Engineer: The target is a DUF2795 domain-containing protein from an Actinomycetes bacterium, possibly just one domain of it: MAIFCNLEIIDAIRGIKFPITKSEILAYINNEDISEASKIALNKLKNREYGSIDEICENVKITCDLEIRNALSEMEFPADKNDIMDYARFRNYSEFVVKSLEDLPDSYIFKSISDICKELS

The starting design is an antibody Fv: VH: QVQLQESGPGLVKPSETLSLTCTVSGGSVSSSRWSWIRQPPGKGLEWIGYITRSRKTFYNPSLKSRVTISVDTAKNQFSLNLNSVTAADTAVYYCARLSAIYLSGYYGGIGMDVWGQGTPVTVSS VL: DIVMTQSPLSLPVTPGEPASMSCRSSQSLVLNFGNSYLDWYLQKPGQSPQLLIYLASNRASGVSDRFSGSGSGTNFTLKISRVEAEDVGVYYCMQNSLESGTFGPGTKVDIK

Predicted starting complex, target first:
Amino acid sequence: MAIFCNLEIIDAIRGIKFPITKSEILAYINNEDISEASKIALNKLKNREYGSIDEICENVKITCDLEIRNALSEMEFPADKNDIMDYARFRNYSEFVVKSLEDLPDSYIFKSISDICKELS
Amino acid sequence: QVQLQESGPGLVKPSETLSLTCTVSGGSVSSSRWSWIRQPPGKGLEWIGYITRSRKTFYNPSLKSRVTISVDTAKNQFSLNLNSVTAADTAVYYCARLSAIYLSGYYGGIGMDVWGQGTPVTVSS
Amino acid sequence: DIVMTQSPLSLPVTPGEPASMSCRSSQSLVLNFGNSYLDWYLQKPGQSPQLLIYLASNRASGVSDRFSGSGSGTNFTLKISRVEAEDVGVYYCMQNSLESGTFGPGTKVDIK
């Protein structure tokens, strides 16, 4: 099963009372210390009511979380998916990082972390 | 079906550079990772290093200061240069394809699934 | 640096009988998702090595189900359920849990 929320989103929204709208979710997390990628992902939610954390998380697409950017910050470019996966494997990063990187296309050669982040969104 | 063939001089003088080439047929040199392995006479296998599609190189730390692996896309080949050879570098040299391994859809690592025939190299004055 | 050891270094076998050999690493080969990064290769006389087992227990394509790999962490076993004459050769384990892979010294399998 794919997990669509990362831990920082789950922690940030666990106190929400349901039902809740997109705009209310965004207001709730406005002062939360979460990554820019998480804020962008929450901003992509459709304008509707949500009945649970699970329902929000099924509709969030996590792309370039700070944990991923930190994990790859010292990696040399250019790199393809297999290079990135080996880099992560040899450093034994979390299952979240490794599973997120599995979504990268096989055929691309990435020139920067920004290029990787574009493909994860 | 990918096939690999090593070529190069069988005899190299001490202090000179050993240069070997592996020719790839049945596939593109640009599509895979490629490895070099050697085996001294009567001894076991020793991994030398590999090169990735993006041209990153990874070398055995004991050889790192002397070894270069490179790719020639026009000739569909990859190569090994080993500088400043001694008698200890006498071995059969193999090239191999290094393939990605997946388990249940997850990337699990790499394995050497296609090997060349090997080419003997003697370092002697 | 990871040191790989194999035992026995020489293994005389009788066709039709089972055979077993071991490989040990100086540190754990376990990485993400609990996989052990240990491969087995066979080098038959006069031939190039061939991949038999990857990730400790998975048979490579075309490898007979007479071969099985087991173990985790630092201790690994390769078994042949019924030895055949064509199984003669040197069996190498290899760690690939680091950017720099390491072969073991090999177990030489010969007919008695």
């Amino acid at each position: 099963m794919a997990i669509f929320c990362n831990l920082e989103i789950i922690d940030a929204i666990r106190g929400i009372k349901f039902p809740i709208t997109k705009s209310e979710i965004l207001a709730y997390i406005n002062n939360e210390d979460i990554s820019e990628a998480s804020k962008i992902a929450l901003n992509k939610l459709k304008n509707r009511e949500y009945g649970s954390i699970d329902e929000i998380c099924e509709n969030v697409k996590i792309t370039c979380d700070l944990e991923i950017r930190n994990a790859l910050s010292e990696m040399e470019f250019p790199a393809d998916k297999n290079d990135i996966m080996d880099y992560a494997r040899f450093r034994n990063y979390s299952e979240f990082v490794v599973k997120s990187l599995e979504d990268l296309p096989d055929s691309y050669i990435f020139k920067s972390i920004s290029d990787i982040c574009k493909e994860l969104s | 079906q990918v096939q690999l063939q090593e070529s190069g001089p069988g005899l190299v003088k001490p202090s000179e550079t050993l240069s070997l080439t592996c020719t790839v047929s049945g596939g593109s040199v640009s599509s895979s990772r490629w490895s070099w392995i050697r085996q001294p006479p009567g001894k076991g296998l020793e991994w030398i290093g590999y090169i990735t599609r993006s041209r990153k190189t990874f070398y055995n730390p004991s050889l790192k200061s002397r070894v270069t692996i490179s790719v020639d896309t026009a000739k569909n080949q990859f190569s090994l240069n080993l500088n400043s050879v001694t008698a200890a570098d006498t071995a059969v040299y193999y090239c191999a394809r290094l393939s990605a391994i997946y388990l249940s859809g997850y990337y699990g690592g790499i394995g050497m699934d296609v090997w060349g025939q090997g080419t003997p190299v003697t370092v002697s004055s | 640096d990871i040191v790989m050891t194999q035992s026995p270094l020489s293994l005389p076998v009788t066709p039709g009988e089972p055979a077993s050999m071991s490989c040990r690493s100086s540190q754990s080969l376990v990485l993400n998702f609990g996989n052990s990064y240990l491969d087995w290769y066979l080098q038959k006389p006069g031939q190039s090595p061939q991949l038999l087992i990857y990730l400790a227990s998975n048979r490579a394509s075309g490898v007979s189900d007479r071969f099985s790999g087991s173990g985790s962490g630092t201790n690994f076993t390769l078994k042949i359920s019924r030895v055949e004459a064509e199984d003669v050769g040197v069996y190498y384990c290899m760690q690939n849990s680091l950017e720099s892979g390491t072969f073991g010294p090999g177990t030489k399998v010969d007919i008695k």

How does it sit?

Analyst: Structures and binding effects here are all predictions, and they may be mistaken. Numbering is sequential along each chain; binder residues are marked VH or VL, and unmarked ones are the target's.

VH faces an acidic patch: VH Arg33 forms salt bridges with Asp83 and Asp86, and VH Arg53 with Asp80. VH Tyr107 lies against Asn82, Met85 and Asp86. VL covers the stretch from Arg89 to Lys99, with VL Glu99 pairing with Arg91.

Engineer: The first step puts serine in place of VH Thr52, which rests against Asp83 from CDR-H2. What happens?

Analyst: It ranks lower than the starting design, which remains the parent. No reliable pose emerges. Serine keeps the hydroxyl but lacks the methyl group, which may help the fit against Asp83.

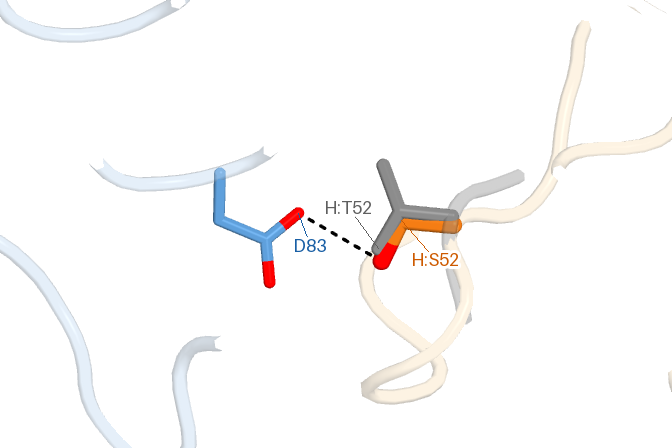
Serine in place of VH Thr52 near Asp83, with the old side chain gray, the new one orange and target residues blue. Only one of the repeated predictions is pictured each time, with dashes for its possible hydrogen bonds; the description keeps to bonds found in a majority of the models.

Engineer: What about arginine in place of VH Ile110, with leucine in place of VL Phe33?

Analyst: VH Ile110, in CDR-H3, grazes Asp86 and Arg89, while VL Phe33, in CDR-L1, lies against Glu95, Val98 and Lys99. The predicted effect is negative, and the pose is uncertain. Arg89 might repel another arginine, but this step cannot separate the substitutions.

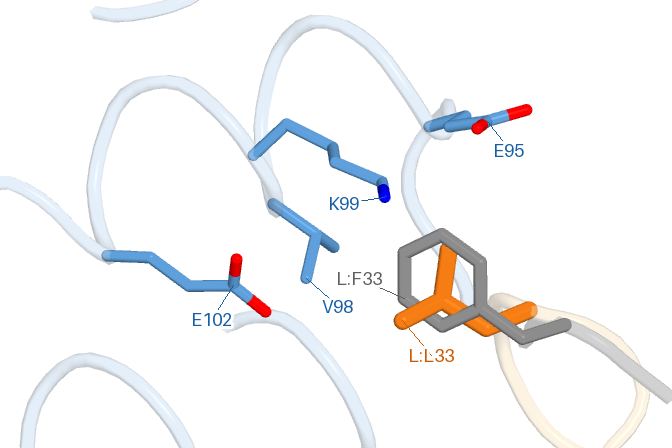
Leucine in place of VL Phe33, with Glu95, Val98, Lys99 and Glu102.

Engineer: Suppose leucine in place of VL Phe33 comes with alanine in place of VH Ser54.

Analyst: VH Ser54 touches Pro78 and Ala79 and hydrogen-bonds to Asp83 and the Pro78 backbone. This pair is a better predicted binder and becomes the parent. VH Ala54 gives up the hydrogen bonds but still touches Pro78 and Ala79, and VL Leu33 keeps Glu95 and Val98. A small nonpolar group plausibly suits the proline and alanine, though either substitution could carry the gain. The leucine is evidently tolerable, casting suspicion on VH Arg110 in the previous step.

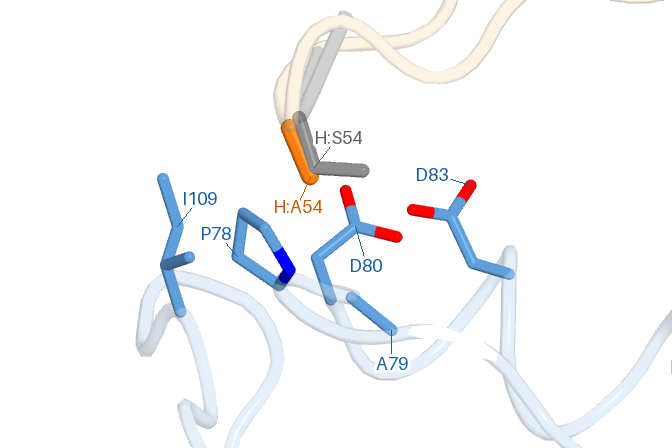
Alanine in place of VH Ser54, with Pro78, Ala79, Asp80, Asp83 and Ile109.

Engineer: And threonine in place of VL Asn32, with tryptophan in place of VL Leu98?

Analyst: VL Asn32 hydrogen-bonds to Asn92 through its own backbone, and also to the Tyr93 backbone. VL Leu98, in CDR-L3, only brushes Phe90. The ranking is essentially unchanged, so the parent stays. The threonine keeps those bonds, adds another to Asn92 and reaches Ser94, Glu95 and Val98, while the tryptophan remains marginal at Phe90. Extra contacts need not improve the prediction.

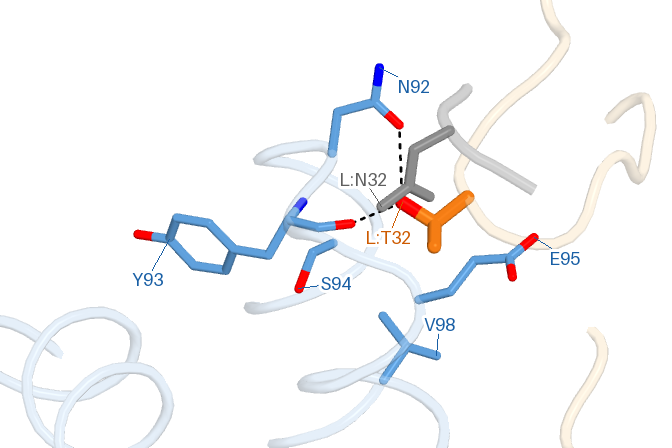
Threonine in place of VL Asn32, with Asn92, Tyr93, Ser94, Glu95 and Val98.

Engineer: How does glycine in place of VH Tyr106 fare, together with aspartate in place of VL Leu31?

Analyst: VH Tyr106 lies along Lys99 and Glu102, and VL Leu31 against Arg89 and Asn92. The variant underperforms in silico and has no dependable pose. Glycine removes the ring and loosens CDR-H3, while aspartate swaps a nonpolar contact for a charge. Either could be costly.

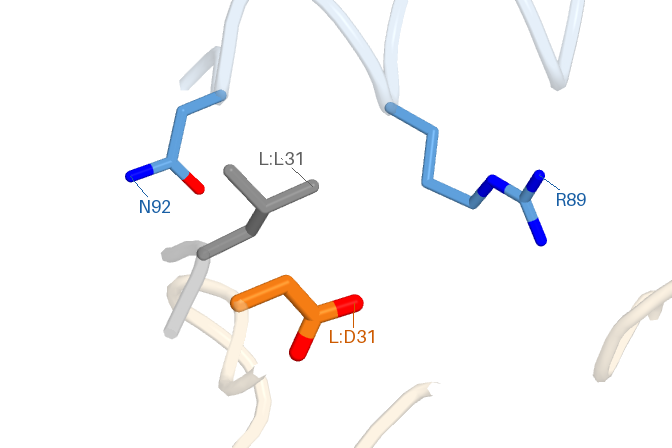
Aspartate in place of VL Leu31, with Arg89 and Asn92.

Engineer: What does glutamine in place of VH Ile110 do by itself?

Analyst: The isoleucine sits at the fringe of Asp86 and Arg89. The substitution is predicted to improve binding and is carried forward. Glutamine makes equally faint contact, so the contacts don't explain the gain. Perhaps a neutral, polar side chain is more comfortable beside those opposite charges.

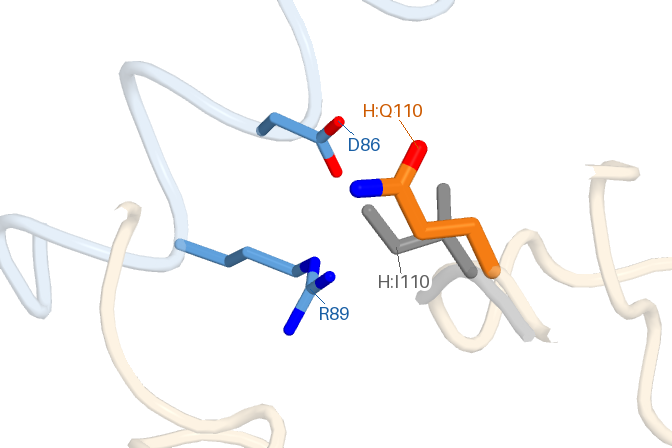
Glutamine in place of VH Ile110, with Asp86 and Arg89.

Engineer: Then take valine in place of VH Tyr106, and aspartate in place of VH Gln110.

Analyst: In this parent the tyrosine leans on Glu102, and the glutamine skims Asp86 and Arg89. The result ranks far lower, with no trustworthy pose. Valine lacks the ring's reach, and aspartate could be repelled by Asp86; the blame cannot be divided.

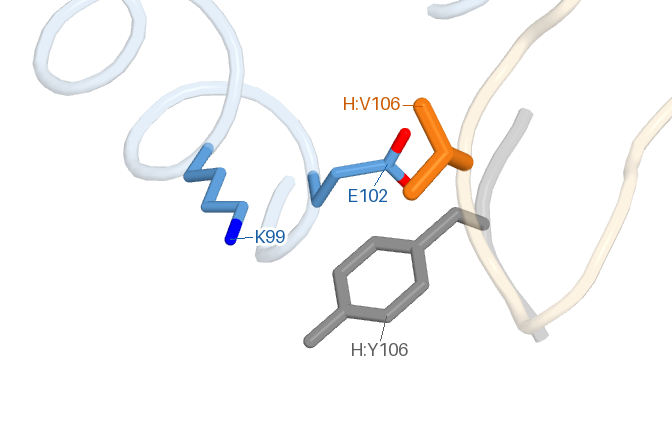
Valine in place of VH Tyr106, overlaid on the parent's pose, with Lys99 and Glu102.

Engineer: What of serine in place of VH Thr52, plus lysine in place of VH Arg53?

Analyst: VH Thr52 now both touches and hydrogen-bonds to Asp83. VH Arg53 has its Asp80 salt bridge and a bond to the Ser107 backbone. The predicted effect is strongly negative. The serine retains only the hydrogen bond. The lysine touches Asp80, bonds to it through backbone and bonds to the Asp106 backbone, but forms no salt bridge. VH Ala54 gains contact with Ile109, while VH Arg33 loses its bond to the Asn82 backbone. This patch seems to need particular shapes as well as charge.

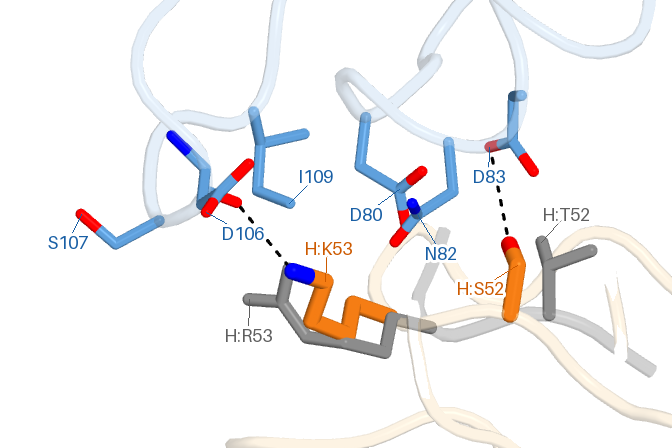
Serine in place of VH Thr52 and lysine in place of VH Arg53, with Asp80, Asn82, Asp83, Asp106, Ser107 and Ile109.

Engineer: In CDR-L1, how about tyrosine in place of VL Leu31 and glutamate in place of VL Asn32?

Analyst: The leucine contacts Arg89 and Asn92; the asparagine touches and bonds to Asn92 and bonds to the Tyr93 backbone. This is a much poorer predicted binder. The tyrosine meets Phe90 instead. The glutamate touches Arg89 without a salt bridge and keeps the backbone bond to Asn92, but loses Tyr93. VH Tyr107 also loses its backbone bond to Glu102, suggesting that the larger pair disturbs the fit beyond this loop.

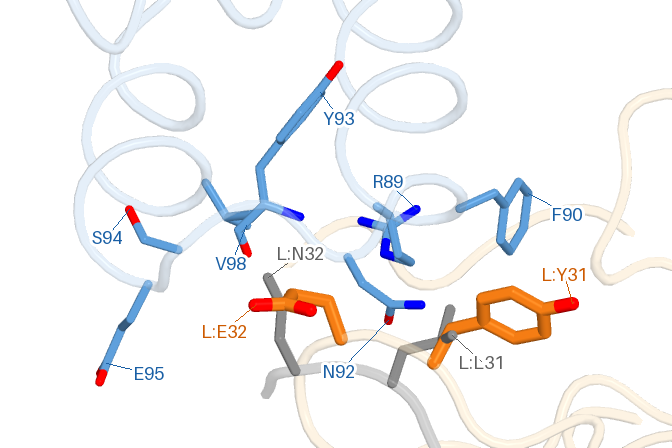
Tyrosine in place of VL Leu31 and glutamate in place of VL Asn32, with Arg89, Phe90, Asn92 and Tyr93.

Engineer: And arginine in place of VH Tyr50, with proline in place of VL Glu99?

Analyst: VH Tyr50 has only glancing contact with Phe90, whereas VL Glu99 rests on Phe90 and pairs with Arg91. The combination is predicted to impair binding severely, and its placement is unresolved. Proline cannot form that salt bridge, a likely cost, although the arginine may hurt too.

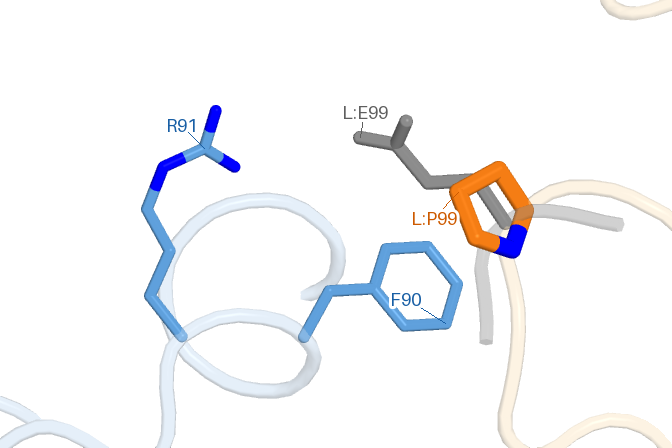
Proline in place of VL Glu99, with Phe90 and Arg91.

Engineer: What happens with serine in place of VH Ala54 and serine in place of VH Tyr107?

Analyst: VH Ala54 touches Ala79. VH Tyr107 covers Asn82, Met85 and Asp86, hydrogen-bonds to Asp86, and bonds through its backbone to Glu102. The variant underperforms badly in silico, without a credible pose. The starting design accommodates VH Ser54, so losing the broad tyrosine contact is the likelier cause, though it isn't isolated.

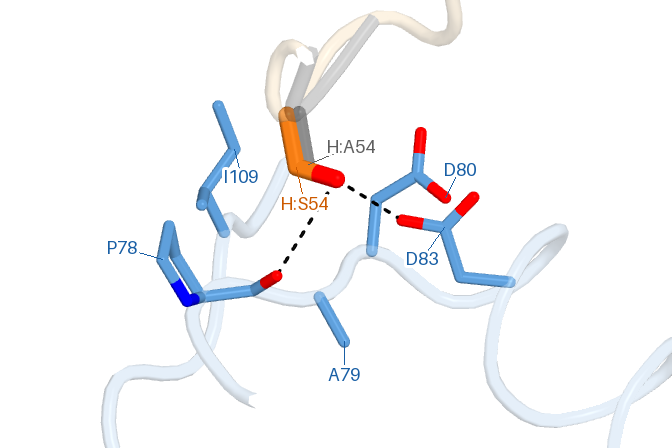
Serine in place of VH Ala54, with Pro78, Ala79, Asp80, Asp83 and Ile109.

Engineer: How does the current parent take serine in place of VH Thr52 alone, given the threonine's contact and hydrogen bond with Asp83?

Analyst: It ranks far lower. The hydrogen bond survives but the close packing goes. As in the first step, this points to the methyl group, which may fill space or steady the hydroxyl.

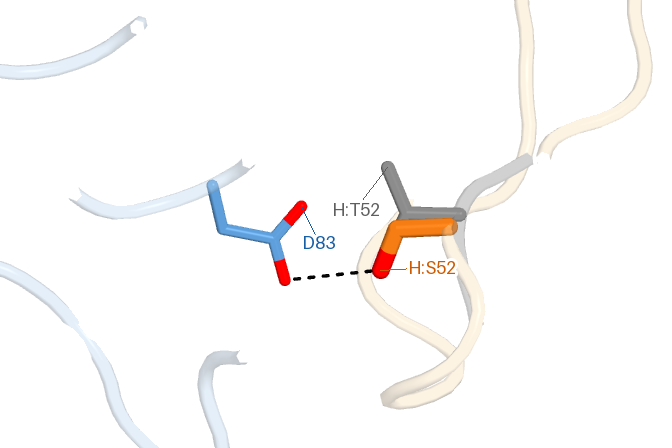
Serine in place of VH Thr52, with Asp83.

Engineer: And lysine in place of VH Arg53 alone, where the arginine holds Asp80 and the Ser107 backbone?

Analyst: The predicted effect is large and negative, and no pose is well supported. Since the charge is unchanged, what probably matters is arginine's flat guanidinium group, which can engage a carboxylate and backbone oxygens at once.

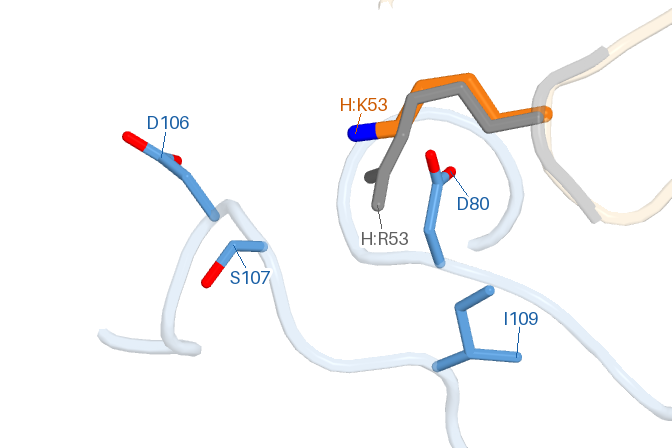
Lysine in place of VH Arg53, overlaid on the parent's pose, with Asp80, Asp106, Ser107 and Ile109.

Engineer: What about valine in place of VL Leu98 and isoleucine in place of VL Glu99?

Analyst: The leucine hardly meets Phe90, while the glutamate contacts Phe90 and Arg91. This is a far poorer predicted binder, with an uncertain pose. Both variants lacking VL Glu99 fare badly, which suggests the salt bridge matters, though each carries another substitution.

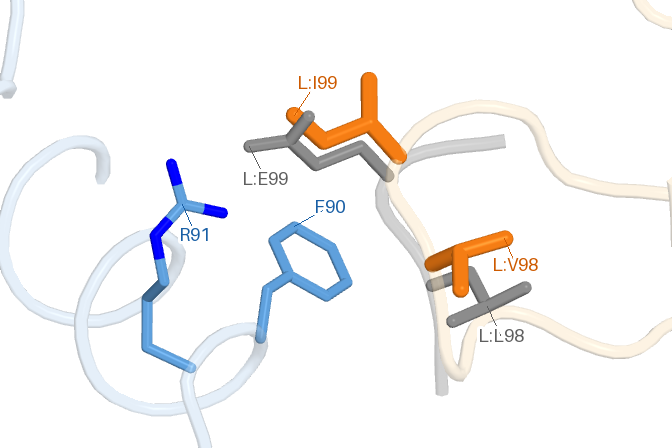
Valine in place of VL Leu98 and isoleucine in place of VL Glu99, with Phe90 and Arg91.

Engineer: Consider tyrosine in place of VH Gly108, with arginine in place of VL Asn96.

Analyst: VH Gly108 has no consistent target contact, and the backbone of VL Asn96 hydrogen-bonds to Arg89. The pair outperforms the parent in silico by a wide margin and replaces it. VH Tyr108 lies against Arg89, while VL Arg96 lacks the old bond and just brushes Phe90. The VH Tyr107 backbone now bonds to Arg89, VL Leu31 reaches Phe90, and VL Asn32 bonds to the Ala88 backbone, although VL Tyr37 loses its packing against Arg89. Aromatic rings suit arginine's flat, charged end, so a better seat for Arg89 is a plausible reason, but neither substitution appears alone.

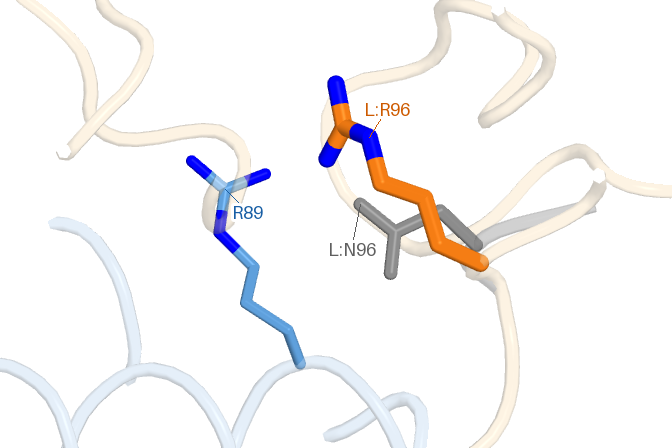
Arginine in place of VL Asn96, with Arg89.

Engineer: On that parent, what do lysine in place of VH Arg53 and arginine in place of VL Leu98 do?

Analyst: VH Arg53 holds Asp80 and the backbones of Asp106 and Ser107; VL Leu98 grazes Phe90. They are predicted to impair binding greatly. The pose shifts, neither new residue keeps a stable target contact, and VH Thr52 loses its bond to Asp83. The lysine could suffice to explain this, given its earlier result alone.

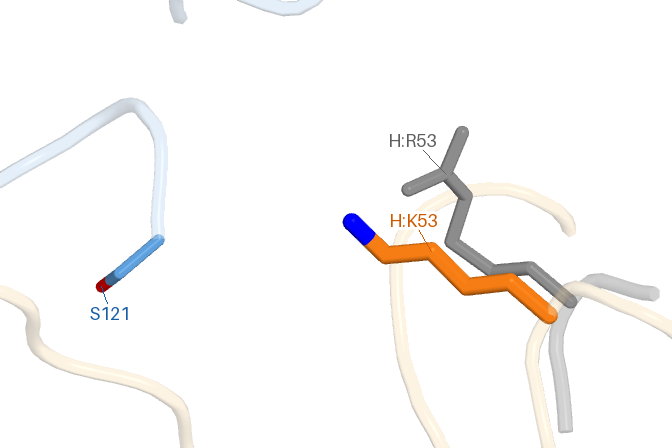
Lysine in place of VH Arg53, with the parent overlaid on the variant's pose and Ser121 drawn.

Engineer: Which design is best overall?

Analyst: The one with VH Ala54, VH Tyr108, VH Gln110, VL Leu33 and VL Arg96. It ranks far higher than the start, and its predicted interface is confident: VH: QVQLQESGPGLVKPSETLSLTCTVSGGSVSSSRWSWIRQPPGKGLEWIGYITRARKTFYNPSLKSRVTISVDTAKNQFSLNLNSVTAADTAVYYCARLSAIYLSGYYYGQGMDVWGQGTPVTVSS VL: DIVMTQSPLSLPVTPGEPASMSCRSSQSLVLNLGNSYLDWYLQKPGQSPQLLIYLASNRASGVSDRFSGSGSGTNFTLKISRVEAEDVGVYYCMQRSLESGTFGPGTKVDIK

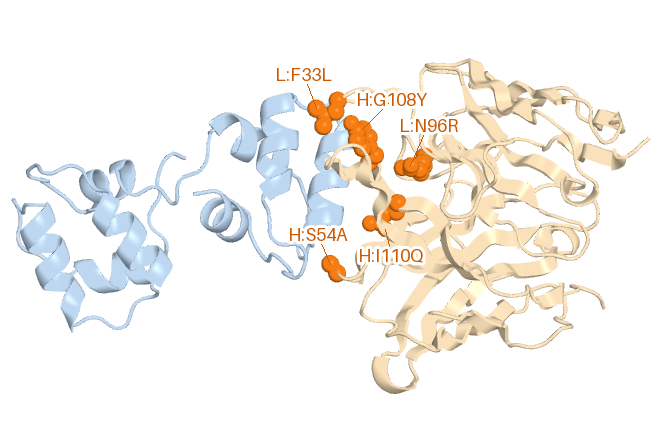
The final complex, with the target pale blue, the binder pale orange and side chains that differ from the start as orange spheres.

Engineer: So what does this target want from a binder?

Analyst: At the acidic patch, the predictions favor VH Arg33 and VH Arg53 for salt bridges, VH Thr52 against Asp83, and a small residue such as VH Ala54 by Ala79. Along the helices they favor aromatic rings: VH Tyr106 at Lys99 and Glu102, VH Tyr107 across Asn82 to Asp86, and VH Tyr108 at Arg89, the last introduced together with VL Arg96. Neutral, polar glutamine is preferred at VH 110. The best design also has VL Leu31 and VL Leu33 for nonpolar contact, compact, polar VL Asn32 at Asn92 and Tyr93, and acidic VL Glu99 facing Arg91.

The clearest things to avoid are serine at VH 52 and lysine at VH 53, however conservative they look. On the weaker evidence of paired substitutions, the predictions also disfavor shrinking VH Tyr106 or VH Tyr107, putting a charge at VH 110, enlarging VL 31 and VL 32 together, and removing the acid at VL 99.